# Substitutions in a nanobody designed against dephospho-CoA kinase

The target was a bacterial dephospho-CoA kinase, the enzyme that catalyzes the last step of coenzyme A synthesis. The site was a mostly helical surface, with short loops and a mixture of hydrophobic and charged side chains.

Target sequence: MITIGITGIIGSGKTTACAALKARGIPVIDLDALAKETLTLAEVHEEIQREFGSGLVADGMIVVEKLKDIVFTDREKLRRLESITHPRVRDELWRQVDEFARAGERAVIIDGPLLFETGLYAKLDRTVVVTADMDMVRERLKARGMDPDDIEKRISNQIPLKEKEEAADYVLFNNGTREDLDRNIEALLERINEWEVRTRCTSTT

Starting nanobody: QVQLQESGGGLVQAGGSLRLSCAASGSDIKNGAVTWYRQAPGKQREWVATMFGARITRYASSVEGRFTLSRDNAKNTVYLQMNSLKPEDTAVYYCNLGDFFDEYWGQGTQVTVSS

In the starting model, the nanobody's third binding loop, CDR3, lay against target H86, V89, R90 and the stretch around T118. CDR2 met target F116, Y121 and E163, while framework residues Y37 and W47 covered target N157 through P160.

All structures here were modeled, so every effect on binding should be read as a prediction rather than a measurement. Each mutant was built on, and compared with, the incumbent, meaning the best design so far. Residues belong to the nanobody unless assigned to the target or kinase.

## 1. K30R + G32F + E103D

In CDR1, K30 had no steady partner and G32 grazed target G119 and Y121, while E103 in CDR3 rested against target E117. Predicted affinity fell sharply, and the model could not place the mutant reliably. A ring in place of glycine may have crowded the interface, but the three substitutions were not tested separately.

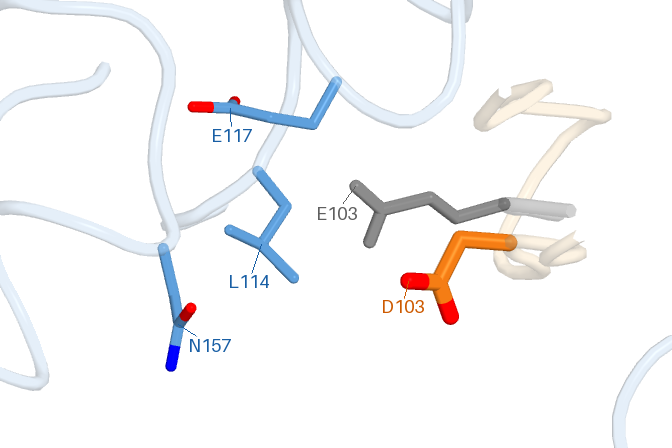
E103D near target L114, E117 and N157, with the old side chain in gray, the new one in orange and target residues in blue. Only one of the repeated predictions is pictured each time, with dashes for its possible hydrogen bonds; the text follows the consensus of the predictions, so the two can differ.

## 2. N96F

N96, at the base of CDR3, made only light contact with target E117. This mutant was much less likely to bind, by the model. No dependable binding geometry emerged, suggesting that a large hydrophobic ring fitted poorly where a small amide had sat beside an acidic residue.

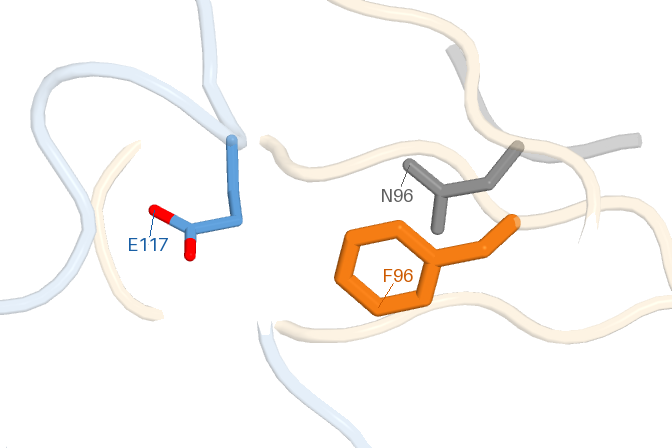
N96F beside target E117.

## 3. R58K

R58 in CDR2 lay against target E163 and E166 and formed a salt bridge with the former. Lysine was expected to reduce affinity, and the mutant's placement was uncertain. Since the positive charge was preserved, arginine's longer reach and broad hydrogen-bonding group probably mattered at this acidic patch.

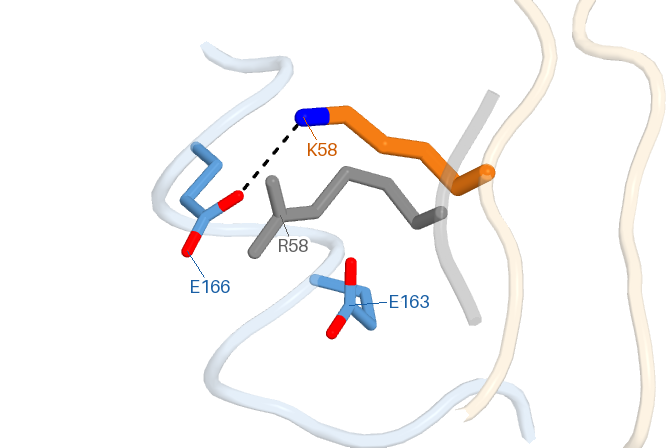
R58K with target E163 and E166.

## 4. N31R + R58Y

N31 in CDR1 skimmed target G119, A122 and K123, and R58 supplied the salt bridge to target E163. Predicted affinity decreased greatly, leaving no trustworthy complex to inspect. Tyrosine could not form that bridge, and R31 may have been repelled by target K123, so either substitution could have contributed.

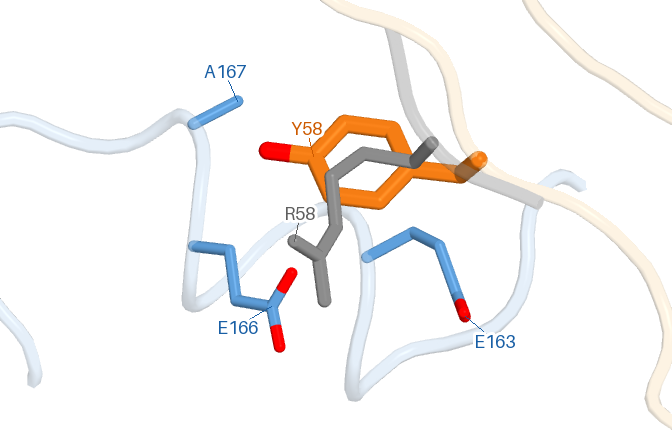
R58Y near target E163, E166 and A167.

## 5. G53P

G53 in CDR2 hydrogen-bonded through its backbone to target Y121. Proline was predicted to diminish binding severely, and the model found no convincing fit. Proline restricts backbone angles and lacks an amide hydrogen, so it may have disrupted the loop shape behind that bond.

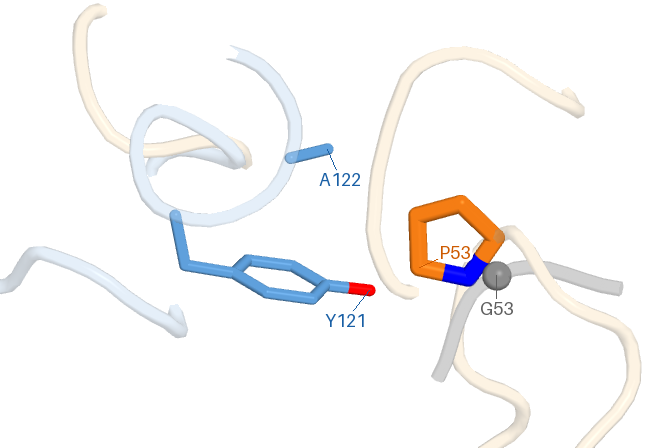
G53P overlaid on the incumbent's pose, beside target Y121 and A122.

## 6. I29V + F101I

I29 in CDR1 made no lasting contact, whereas F101 in CDR3 nestled among target L31, V89, R90, L93 and L120. Predicted affinity rose substantially, and the mutant became the incumbent with both substitutions.

V29 still had no steady partner, and I101 touched target H86 and V89. Neighboring F100 left target W94 and K123 for V89 and L93, giving up its backbone-to-backbone bond with target T118. D99 gained a salt bridge to target R90. The smaller isoleucine may have let F100 into the hydrophobic patch, although an indirect contribution from I29V could not be excluded.

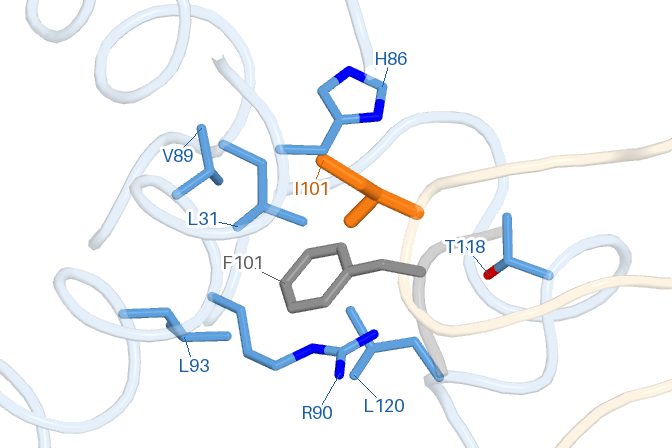
F101I among target L31, H86, V89, R90, L93 and L120.

## 7. F52R

The ring of F52 in CDR2 sat against target F116, Y121 and I159. With arginine there, the nanobody was far less likely to bind, by the model, and had no well-defined orientation. The likely cost was exchanging aromatic packing for a charge in a largely nonpolar setting.

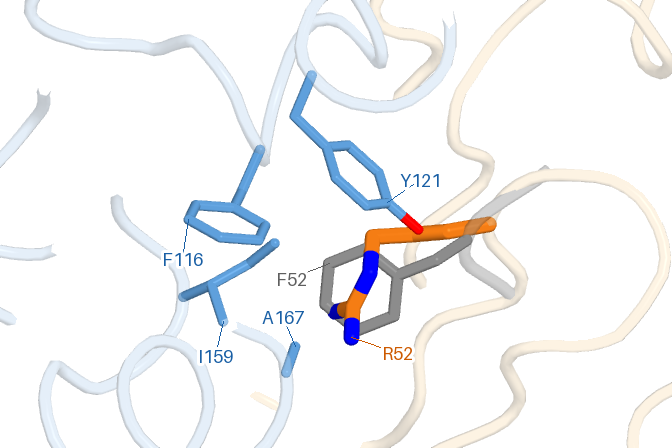
F52R superimposed on the incumbent's pose, with target F116, Y121, I159 and A167.

## 8. A33R + D99K

A33 in CDR1 lightly brushed target F116 through G119. D99 in CDR3 had a salt bridge to target R90 and a backbone hydrogen bond with target T118. The pair was expected to reduce affinity greatly, and no reliable complex was obtained. Lysine would have faced a like charge, and arginine may have been too large for alanine's space.

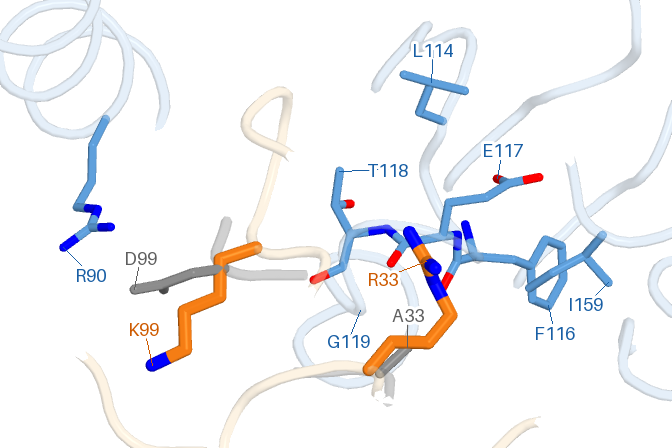
A33R + D99K laid onto the incumbent's pose, near target R90 and F116 through G119.

## 9. T35I + R58Y + F100Y

T35 in CDR1 just reached target I159, and R58 engaged target E163 and E166. F100 contacted target V89, R90, L93 and L120, with a hydrogen bond from its backbone to target T118. Predicted affinity fell steeply, and the binding arrangement was unresolved. Losing the R58 salt bridge was one plausible cause, and bringing a hydroxyl into the hydrophobic patch was another.

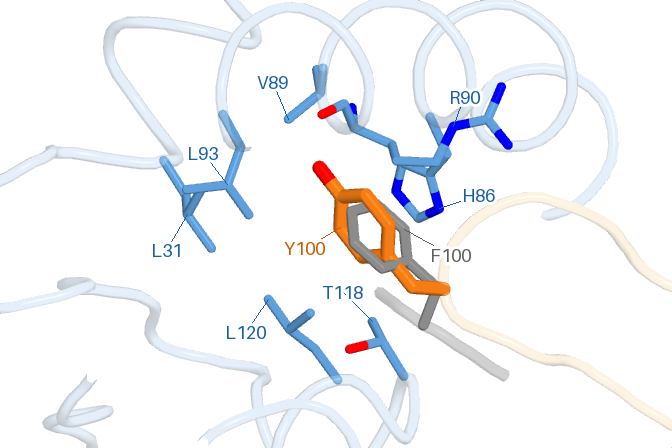
F100Y among target V89, R90, L93, T118 and L120.

## 10. A33T + F100G + D102T

A33 sat loosely by target F116, and F100 occupied the hydrophobic patch. D102 in CDR3 hydrogen-bonded to target H86 but lay near the negative charge of target E82. Together the substitutions were predicted to boost binding, and all three passed into the new incumbent.

T33 pressed against target F116 and hydrogen-bonded to its backbone, while G100 made a backbone-to-backbone bond with target T118. T102 kept the bond to target H86 and touched target E82. E103 gained contact with target T118 and framework W105 with target R75, although that arginine was now close to the nanobody's like-charged R45. The D99 salt bridge was lost, as was the contact between I101 and target V89. Better hydrogen bonding and relief of the acidic repulsion may have outweighed these costs, but no single substitution could be credited.

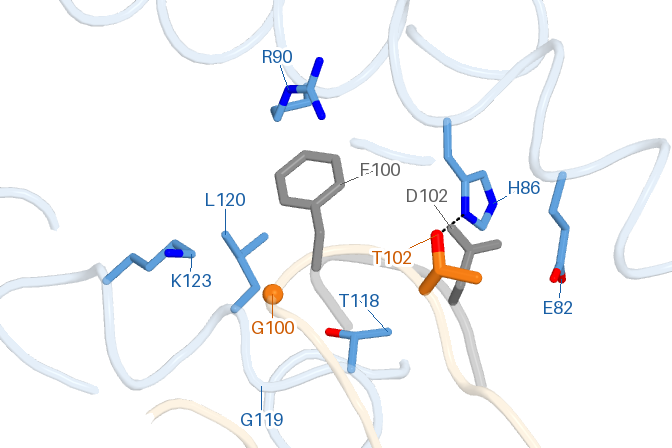
F100G + D102T with target E82, H86, R90, T118 and L120.

## 11. T33D + R58N

T33 was bonded to the backbone of target F116, and R58 was paired with target E163. Predicted affinity decreased, so the incumbent stayed.

D33 bonded to target Y121 instead, N58 to target E163 and E166, and Y37 to the backbone of target I159. However, W47 and T50 lost contact with target I159, and F52 with target Y121. The new hydrogen bonds apparently did not repay the lost packing and salt bridge.

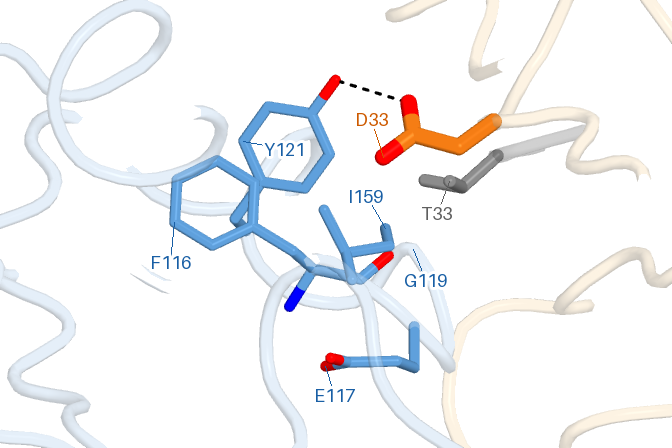
T33D near target F116, E117, G119, Y121 and I159.

## 12. I56V + Y59V

These CDR2 residues sat at the interface margin, I56 grazing target A167 and Y59 grazing target E163. Predicted affinity was essentially unchanged, and neither substitution was kept. Neither valine made a steady contact, suggesting that the original light touches had contributed little.

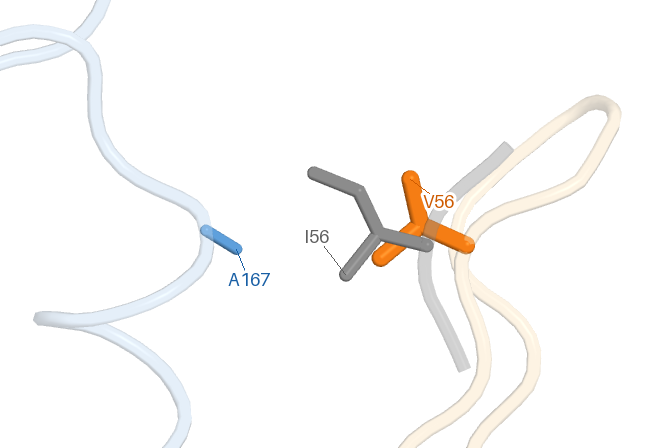
I56V beside target A167.

## 13. N96H + G100W + E103N

Within CDR3, N96 skimmed target E117, G100 shared a backbone bond with target T118, and E103 leaned on both of those kinase residues. The mutant was much less likely to bind, by the model, which could not settle on a placement. Tryptophan may have distorted the loop, but phenylalanine had been accommodated there earlier, and the other substitutions could equally have been responsible.

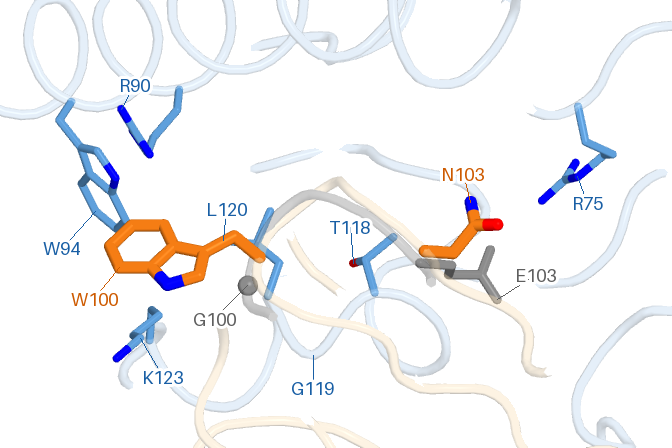
G100W + E103N with target R75, R90, W94, T118 and K123.

## 14. N96R

N96 still had only a glancing contact with target E117. Arginine was predicted to diminish binding greatly.

Yet R96 lay against target E117 and hydrogen-bonded to the backbone of target N157. Y37 also bonded to that backbone, and I101 regained target V89. These contacts did not explain the outcome. Taken with N96F, the result hinted that large side chains were costly here, even when they found partners.

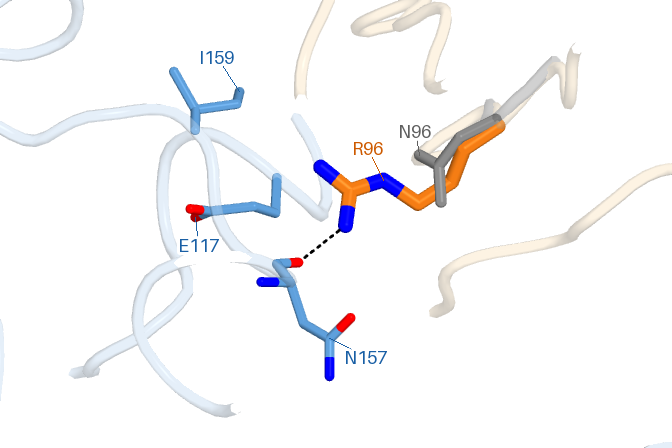
N96R near target E117, N157 and I159.

## 15. I101F

I101 rested against target H86, and this substitution restored the starting residue. It was expected to enhance affinity, and the mutant became the incumbent.

F101 reached target H86, V89, R90 and L120 and made a backbone bond with target T118, while T102 lost contact with target E82. The contrast with mutant 6 probably reflected context. F100 had then been available to fill the hydrophobic patch, but with glycine at position 100, the ring at 101 could take up the vacant space.

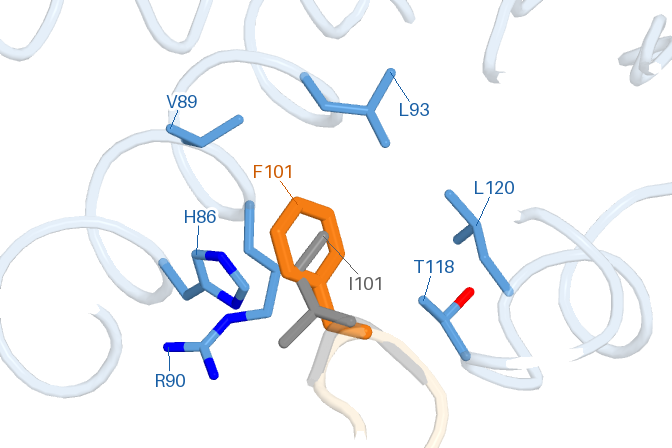
I101F among target H86, V89, R90, L93, T118 and L120.

## 16. D99P + F101L + Y104N

In CDR3, D99 and F101 both bonded to the backbone of target T118, F101 covered the hydrophobic patch, and Y104 lay against target R79. Predicted affinity fell sharply, with no credible docking arrangement. Proline may have disturbed the backbone pairing, while the other substitutions removed aromatic surfaces that had touched the kinase.

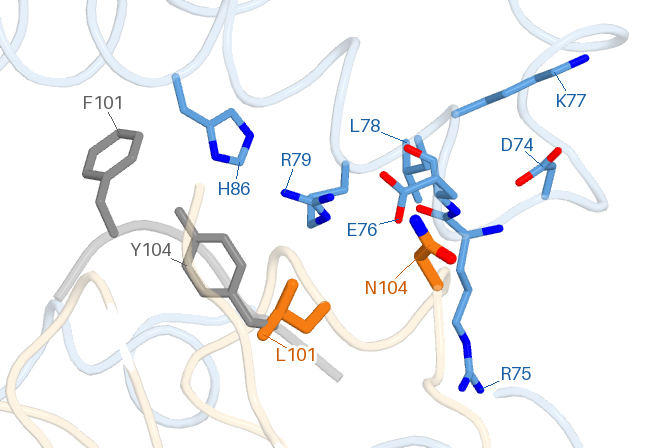
F101L + Y104N overlaid on the incumbent's pose, near target R75, L78, R79 and H86.

## 17. N31W + G53V

N31 brushed target A122, and the backbone of G53 bonded to target Y121. The pair was expected to reduce affinity severely, and the bound geometry remained uncertain. As with G53P, replacing glycine may have strained CDR2, although the bulky tryptophan could also have interfered.

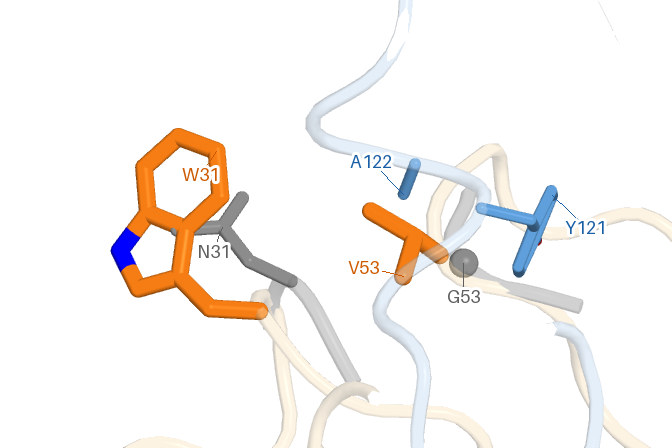
N31W + G53V superimposed on the incumbent's pose, beside target Y121 and A122.

## The final design and what the target favored

The best design was mutant 15, which differed from the start by I29V + A33T + F100G + D102T and had much higher predicted affinity.

Final nanobody: QVQLQESGGGLVQAGGSLRLSCAASGSDVKNGTVTWYRQAPGKQREWVATMFGARITRYASSVEGRFTLSRDNAKNTVYLQMNSLKPEDTAVYYCNLGDGFTEYWGQGTQVTVSS

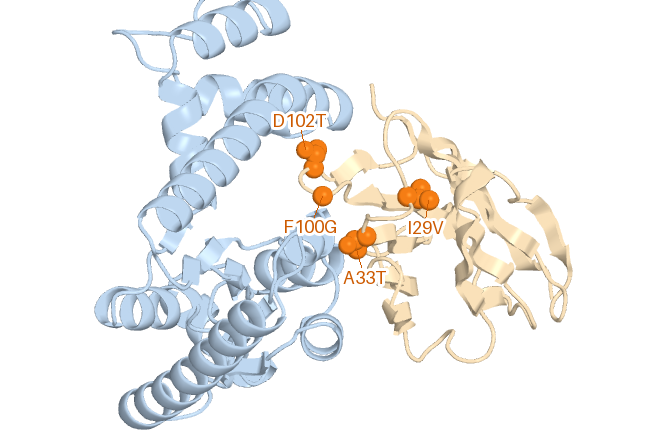
The final complex, with the target in pale blue, the nanobody in pale orange and side chains that differ from the start as orange spheres.

The predictions favored a CDR3 whose backbone at positions 99 to 101 paired with target T118, with a phenylalanine filling the patch around target V89 and L120. In the best design, F101 supplied that ring beside a small G100. Neutral threonines at 33 and 102, favored as a set with G100, offered hydrogen bonds to target F116 and H86 without placing an acid beside target E82.

In CDR2, the predictions favored aromatic F52 against target F116 and Y121, glycine at 53, and arginine at 58 facing target E163 and E166. Framework aromatics Y37, W47 and W105 extended the interface, though they were never varied.

The changes to avoid, by the model, were a large side chain at 96, arginine at 52, proline at 53 and replacement of R58, even by lysine. Positions 56 and 59 tolerated valine, but elsewhere a light contact did not guarantee spare room, and added contacts did not guarantee higher predicted affinity.